User: The target is an endonuclease from Candidatus Moranbacteria.

Target sequence: MITVYALYDRISEQIYVGMTNDLERRISEHKRGQSFYTKRFKDFHLIYSEEFANYVDGRKKEKSLKNASGKEFLRGLIKQAGVV

Starting antibody Fv, each chain numbered sequentially: VH: QVQLQQSDAELVKPGASVKISCKASGYVFIFYMMHWVKQKPEQGLEWIGYILPANGNTKYNEKFKGKATLTADKSSSTAYMQLNSLTSEDSAVYFCKMFLSKYWGQGTTLTVSS VL: DIVMTQSQKFMSTSLGNRVSVTCKASQNVGSRVAWFQQKPGQSPKTLIYSASNRYSGVPDRFTGSGSGTDFTLTINNVQSEDLAEYFCQQSNYSPRTFGGGTKLEIK

Backbone model:
């Protein structure tokens, strides 16, 4: 199983999109500052999570969330969640 | 210190519905999945599904689609599970569980009795 | 659905001993196995995630190991408060599935 997820840092207002075979381990690594891109995130939260049976479908979704329209979609979710 | 406080035990008749609550405190509710688990005496544990309160996304065990409906109220930091069309097979203890946490709710006992 | 088999339903041991609870998956689940402890009359508590990672506050005498299909929860220096039922769970495939449990008794 592959999980595609997104983190939002309330301080930098940046979004990270990732893909993992183990969401629990990966989020723990992010919290410990063990990820290059997110090590500077000071107040980040999980705003998106979707599970896929295989790598190919997960990779398609990850790519779609990393492009401009995908980031706009994620910004919409942040507004709906009331995160500021 | 994370706390998950579930609603009180329910005694209901077959065919009824029940809504079990799980009130969260000690963390930012909307950013963590809430899982629900069924435990029957002598039969073990079954995963029902989860909800991500930030956006309302749910995932269900196919066995529980149509039986269980997961919702969340962001303003009260409370997750809900509604169980419909109750039968004696639904008699169990139900737990909520926070994603990536050692903490579970205290459990809600549901008894379906004619 | 993935079947998680805990072949020993009951185990007995003495204080201070080392005990191993085993769990076998019907398919390769990678390292996506968690271990839970349920003491009599209580709700479960998660001990281990991702096969080997302890949650904060879980004593280091609890260790998880394994990957693929074979997983082990090892309890070193067993204490009286370890009297409980232990469950494994895989989360690599939907639906997430639990083992049948292993009841640990202290002689």
């Amino acid at each position: 199983m592959i999980t595609v997820y997104a983190l939002y840092d309330r301080i930098s207002e940046q979004i990270y999109v990732g893909m993992t075979n183990d969401l629990e381990r990966r989020i723990s690594e992010h919290k410990r500052g063990q990820s290059f891109y997110t090590k500077r995130f000071k107040d980040f939260h999980l705003i998106y999570s979707e599970e896929f049976a295989n790598y190919v479908d997960g990779r398609k979704k990850e790519k779609s969330l990393k492009n401009a329209s995908g980031k706009e979609f994620l910004r919409g979710l942040i507004k709906q969640a009331g995160v500021v | 210190q994370v706390q998950l406080q579930q609603s009180d035990a329910e005694l209901v008749k077959p065919g009824a519905s029940v809504k079990i609550s799980c009130k969260a405190s000690g963390y930012v509710f909307i950013f963590y999945m809430m899982h629900w688990v069924k435990q029957k005496p002598e039969q073990g544990l079954e995963w029902i599904g989860y909800i991500l309160p930030a956006n309302g996304n749910t995932k269900y065990n196919e066995k529980f689609k149509g039986k269980a409906t997961l919702t969340a109220d962001k303003s009260s930091s409370t997750a809900y599970m509604q169980l419909n069309s109750l039968t004696s097979e639904d008699s169990a203890v139900y737990f909520c569980k926070m994603f990536l946490s050692k903490y579970w709710g205290q459990g809600t006992t549901l008894t379906v009795s004619s | 659905d993935i079947v998680m088999t805990q072949s020993q339903k009951f185990m007995s041991t003495s204080l201070g001993n080392r005990v191993s609870v085993t769990c076998k998956a019907s398919q390769n689940v990678g390292s996506r196995v968690a271990w839970f402890q349920q003491k009599p009359g209580q709700s479960p508590k998660t001990l281990i995630y991702s096969a080997s990672n302890r949650y904060s506050g879980v004593p280091d005498r609890f260790t998880g190991s394994g990957s693929g299909t074979d997983f082990t929860l090892t309890i070193n220096n067993v204490q009286s408060e370890d009297l409980a039922e232990y469950f494994c769970q895989q989360s690599n495939y939907s639906p997430r599935t639990f083992g049948g449990g292993t009841k640990l008794e202290i002689k």

Expert: All structures and outcomes here are computed predictions, untested by experiment.

User: Light Y49 rests against target E24 and S28, hydrogen bonding to the latter, and light S50 hydrogen bonds to target D22. How would light Y49H with S50H change the interaction?

Expert: It is predicted to weaken it greatly. No reliable pose emerges, so the new contacts are unknown. Two histidines may fit this polar patch poorly, though neither can be blamed individually.

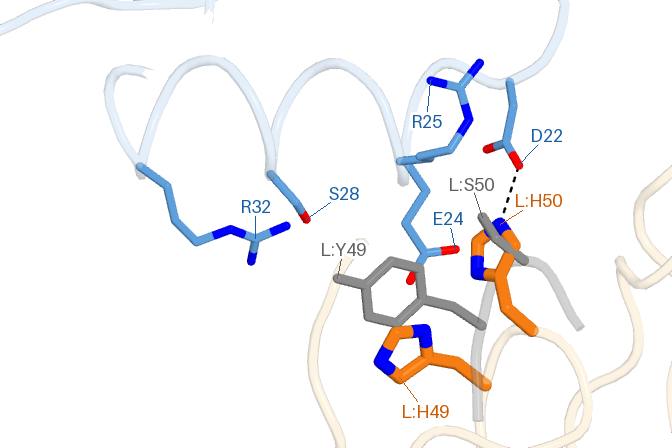
Light Y49H and S50H near target D22, E24 and S28, with old side chains gray, new ones orange and target residues blue. Dashes in these pictures mark polar contacts in a single prediction; the text follows the consensus of the predictions, so the two can differ.

User: Heavy F31 lies against target H45, L46, I47 and V83, and heavy N55 against target L77. Does heavy F31L with N55V sacrifice binding strength?

Expert: Yes, predicted strength falls. Heavy V55 still meets target L77, but heavy L31 keeps only target H45. Losing the ring's broad hydrophobic contact is the likely cost, although the swaps are not separated.

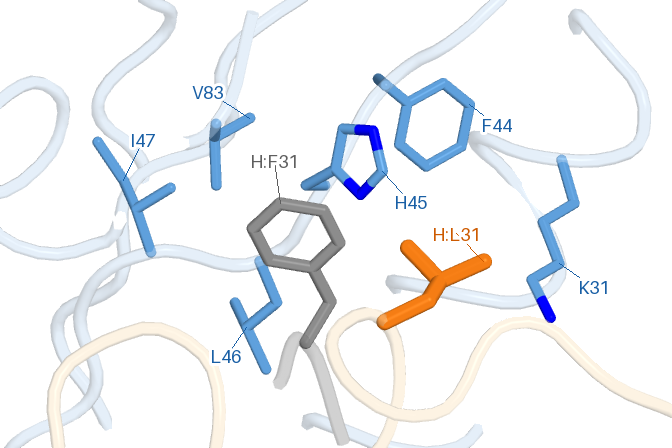
Heavy F31L beside target H45, L46, I47 and V83.

User: Returning to the tyrosine on target E24 and S28, does light Y49Q do anything to binding at all?

Expert: Not really, it is predicted to be neutral, and the start remains the running best. Glutamine still touches target E24 and hydrogen bonds to S28, suggesting that the ring is dispensable here.

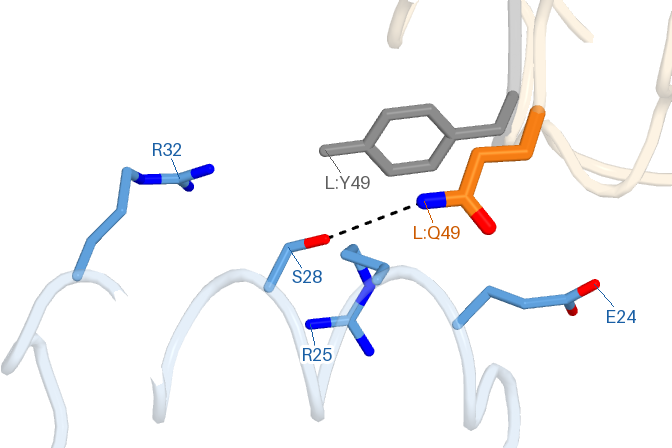
Light Y49Q beside target E24 and S28.

User: Light R96 forms a salt bridge with target E51. Would the light R96L variant improve on the running best?

Expert: No, it is a large predicted setback, with no dependable placement on the target. Leucine cannot pair with a carboxylate, so the salt bridge is probably an important anchor.

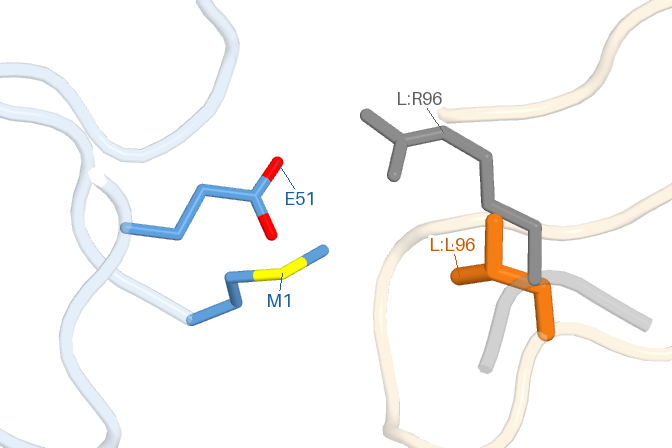
Light R96L near target M1 and E51.

User: Heavy F31 covers the patch around target L46 and I47, while light Y93 has no consistent target contact. How would heavy F31H with light Y93D change the interaction?

Expert: It is expected to weaken it severely, and no trustworthy pose is found. Histidine may be too polar for that patch, or aspartate may disturb light CDR3.

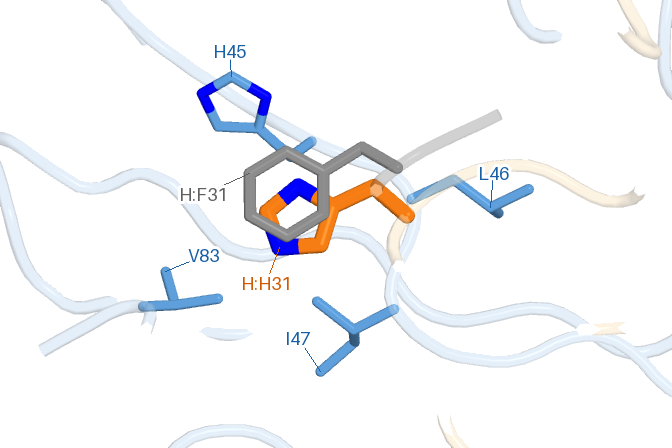
Heavy F31H beside target H45, L46, I47 and V83.

User: Heavy I30 touches target A81, heavy L100 sits against target E24 and I27, and light S31 grazes target D22. Does combining heavy I30W, heavy L100S and light S31V sacrifice strength?

Expert: Yes, predicted strength drops sharply, and the pose is too uncertain to read. Tryptophan could crowd the target helix, and serine offers little nonpolar surface, but any of the three swaps could be responsible.

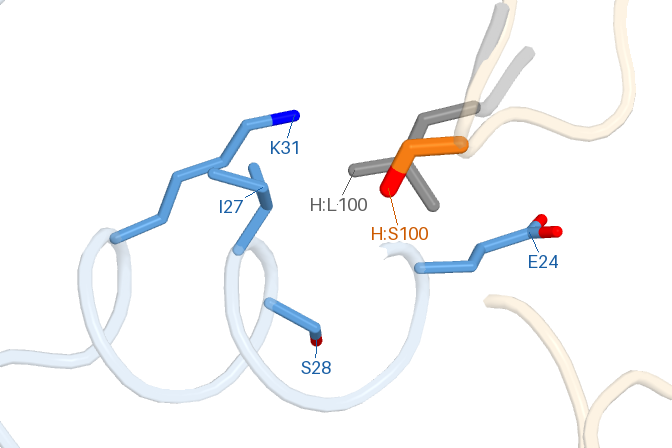
Heavy L100S near target E24 and I27.

User: Heavy L52 leans on target Y48. Does heavy L52Q do anything to binding?

Expert: Yes, it greatly strengthens predicted binding and becomes the running best. Glutamine keeps the contact with target Y48 and adds a hydrogen bond to the S49 backbone, probably satisfying an exposed polar group on that strand, which leucine cannot do.

The pose also shifts. Heavy I30 and F31 reach target L77, and heavy Y32 meets target L46. In exchange, heavy I30, F31 and F99 leave target A81, H45 and E24, respectively.

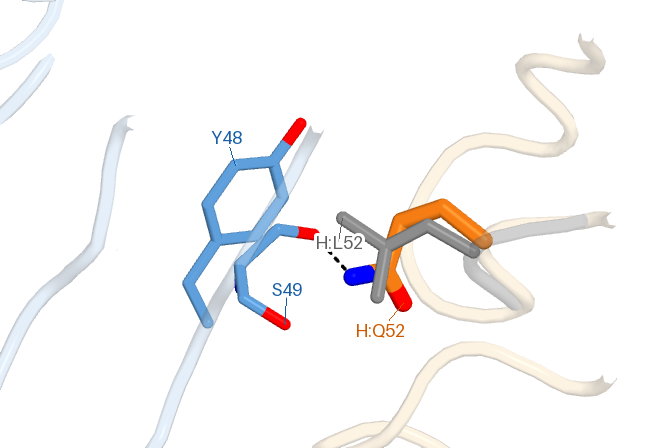
Heavy L52Q beside target Y48 and S49, with the old binder overlaid on the new pose.

User: Heavy A54 now nestles against target Y48 and L77. Would heavy A54K improve on the running best?

Expert: No, the prediction is a major setback. Lysine keeps target Y48 and bonds to the S49 backbone, but heavy positions 30, 31 and 54 all lose target L77, and heavy Y50 loses its bond to the target E51 backbone. The long, charged side chain seems to displace its neighbors.

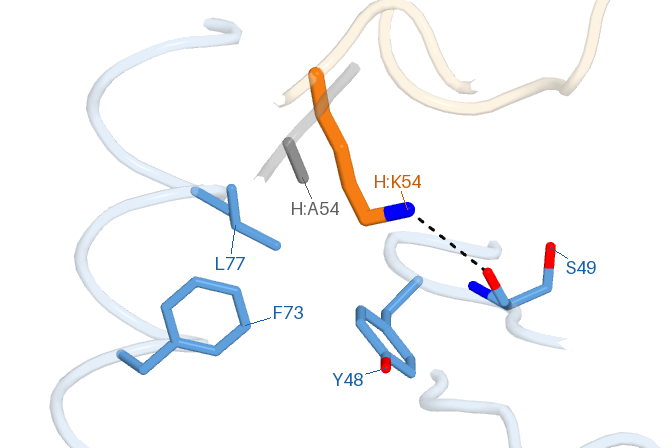
Heavy A54K among target Y48, S49, F73 and L77.

User: Light N92 shares a backbone-to-backbone hydrogen bond with target M1. How would light N92L change the interaction?

Expert: It is predicted to change little, so the swap is not kept. Heavy N55 loses touch with target F73, but the bond to target M1 survives, presumably because it needs no particular side chain.

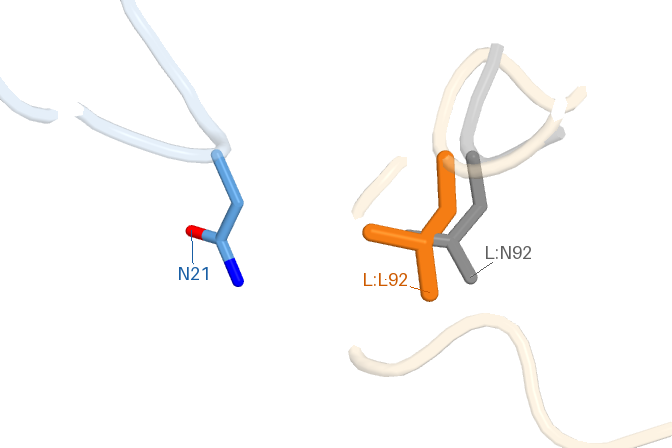
Light N92L near target N21.

User: Light S50 hydrogen bonds to target D22, and light Y55 brushes target E24. Does light S50A with Y55G sacrifice strength?

Expert: Yes, modelled binding weakens. Alanine only skims target D22, glycine makes no lasting contact, and heavy L100 slips off target L23. The missing serine hydroxyl may matter, as may the gap left by the tyrosine.

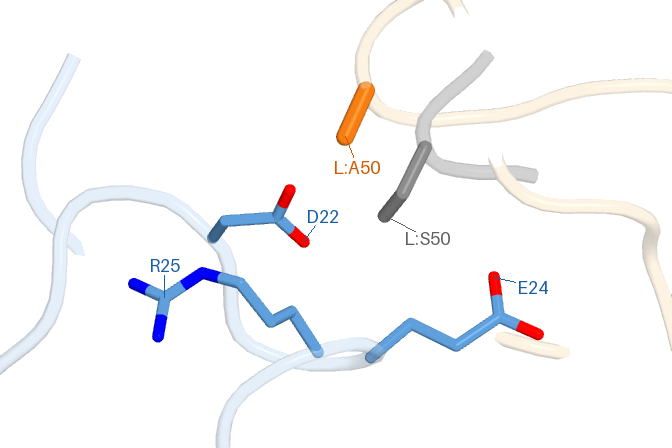
Light S50A near target D22, E24 and R25.

User: Heavy I30 contacts target L77 and Q80, heavy F31 contacts target L46, I47, L77 and A81, and heavy F99 contacts target L23. Do heavy I30V, F31L and F99Q together affect binding?

Expert: Yes, they are predicted to weaken it. Heavy V30 reaches only target A81, heavy L31 keeps just target I47 and A81, and heavy Q99 hardly meets target L23 and E24. Heavy CDR2 also loses contacts with target Y48. The smaller side chains plausibly underfill the hydrophobic patch, though no swap is isolated.

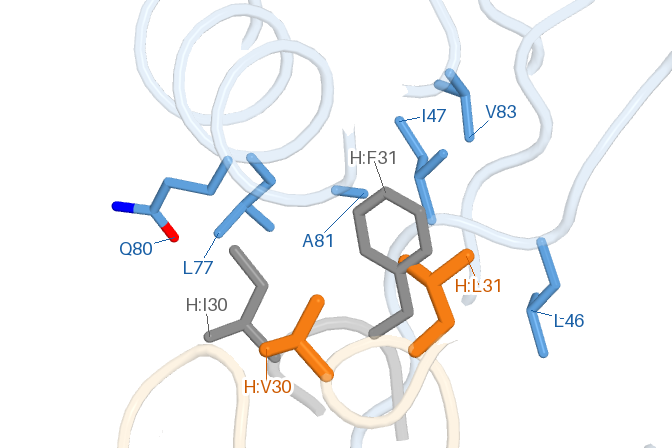
Heavy I30V and F31L near target L46, I47, L77, Q80 and A81.

User: Heavy A54 touches target Y48 and L77, while heavy N55 hydrogen bonds to target Y48 and touches F73. Would heavy A54G with N55D improve on the running best?

Expert: Yes, it is a predicted improvement, and both swaps carry forward. Heavy D55 retains asparagine's contacts and also presses against target Y48, while heavy G54 just grazes target L77. Heavy K59 gains a salt bridge with target E50, and heavy I30 regains target A81.

Glycine may let the loop settle differently. The gains apparently outweigh placing aspartate near the similarly charged target E50 and losing the bond from heavy Q52 to target S49.

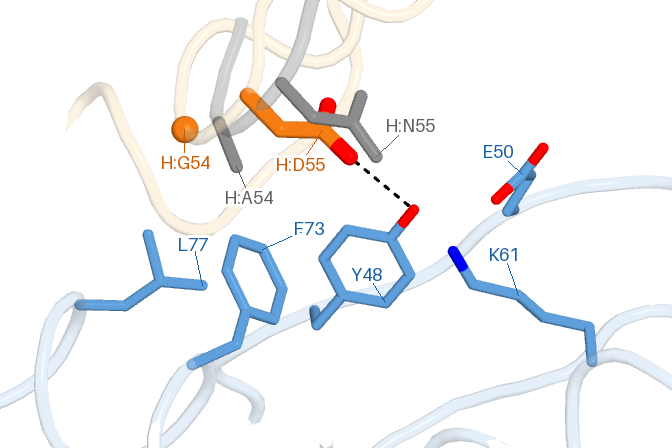
Heavy A54G and N55D among target Y48, E50, F73 and L77.

User: Heavy M33 lies against target S49 and E51, heavy F99 meets target L23, and light Y55 brushes target E24. How would heavy M33Q, heavy F99Q and light Y55R change the interaction?

Expert: They are predicted to strengthen it, and all three join the running best. Both glutamines hydrogen bond to target S49, with heavy Q33 also bonding to its backbone. Light R55 takes over the salt bridge to target E24 from light R32. Polar partners seem to suit these polar target residues, but the credit belongs to the set.

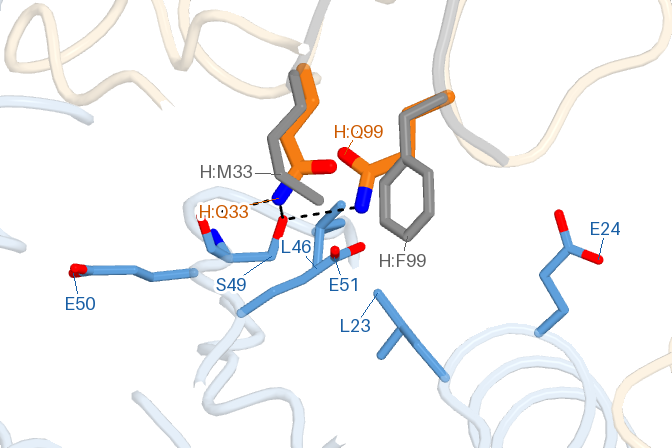
Heavy M33Q and F99Q near target L23, S49 and E51.

User: Heavy I30 touches target L77, Q80 and A81, heavy D55 engages target Y48 and F73, and heavy L100 touches target L23 and E24. Do heavy I30V, D55L and L100V sacrifice strength?

Expert: Yes, the predicted loss is large. Heavy L55 and V100 add contacts with target L77 and I27, respectively, but heavy V30 keeps only target A81. The hydrogen bond to target Y48 disappears, as do those from heavy Q33 and Y50 to the target backbone. Extra nonpolar contact probably cannot replace that network.

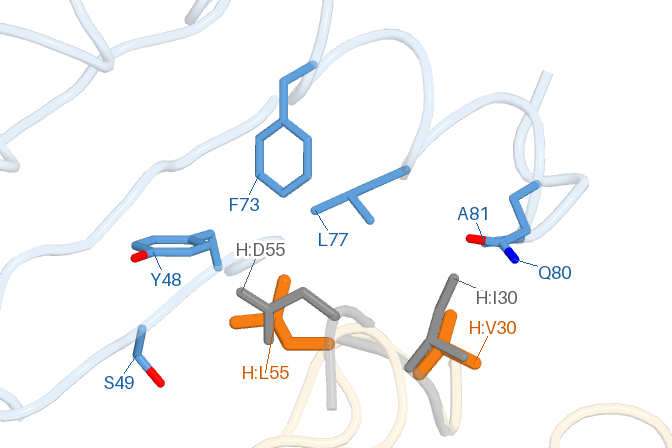
Heavy I30V and D55L near target Y48, F73, L77 and A81.

User: Heavy F31 now contacts target L46, I47, L77, I78, A81 and V83, and heavy Q33 bonds to target S49. Does heavy F31H with Q33A do anything to binding?

Expert: Yes, it greatly weakens predicted binding. Histidine bonds to the backbones of target L46 and L77, but its packing shrinks to L46 and I47. Alanine loses hold of the target, although heavy Q52 recovers its bond to target S49. Either swap, or both, could explain the drop.

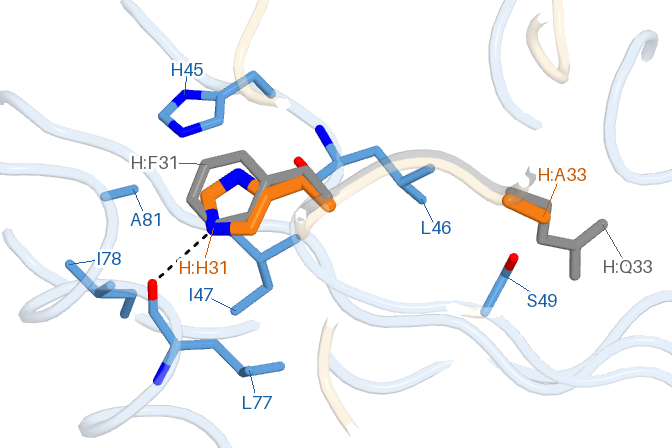
Heavy F31H and Q33A near target L46, I47, S49 and L77.

User: Which design is best overall?

Expert: The one carrying heavy M33Q, L52Q, A54G, N55D and F99Q with light Y55R. It is predicted to bind far better than the start, and its interface is modelled with confidence.

Final sequence: VH: QVQLQQSDAELVKPGASVKISCKASGYVFIFYQMHWVKQKPEQGLEWIGYIQPGDGNTKYNEKFKGKATLTADKSSSTAYMQLNSLTSEDSAVYFCKMQLSKYWGQGTTLTVSS VL: DIVMTQSQKFMSTSLGNRVSVTCKASQNVGSRVAWFQQKPGQSPKTLIYSASNRRSGVPDRFTGSGSGTDFTLTINNVQSEDLAEYFCQQSNYSPRTFGGGTKLEIK

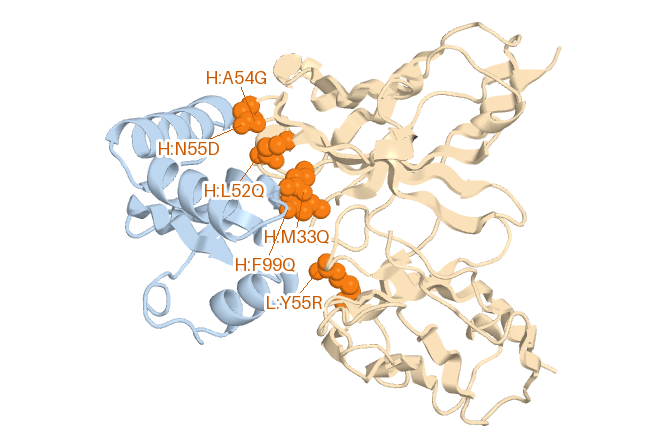
The final complex, with the target pale blue, the binder pale orange and side chains that differ from the start as orange spheres.

User: What does this target want from a binder?

Expert: The predictions favor sizable hydrophobic side chains, heavy I30 and F31, where target L46 and I47 meet the helix bearing L77 and A81. Every variant changing either fares worse, though always with other swaps present.

Along the target strand from Y48 to E51, they favor hydrogen-bonding side chains. Heavy Q52 has the clearest support, while heavy Q33, D55 and Q99 succeed within combinations.

For the target's acidic residues, they favor positive charges or hydrogen-bond donors: light R96 for E51, heavy K59 for E50, light R55 for E24, and light R32 and S50 for D22.

Glutamine at light 49 and leucine at light 92 are tolerated. The predictions argue against removing the charge at light 96, putting a long, charged residue at heavy 54, or trading the strand's hydrogen bonds for nonpolar contact.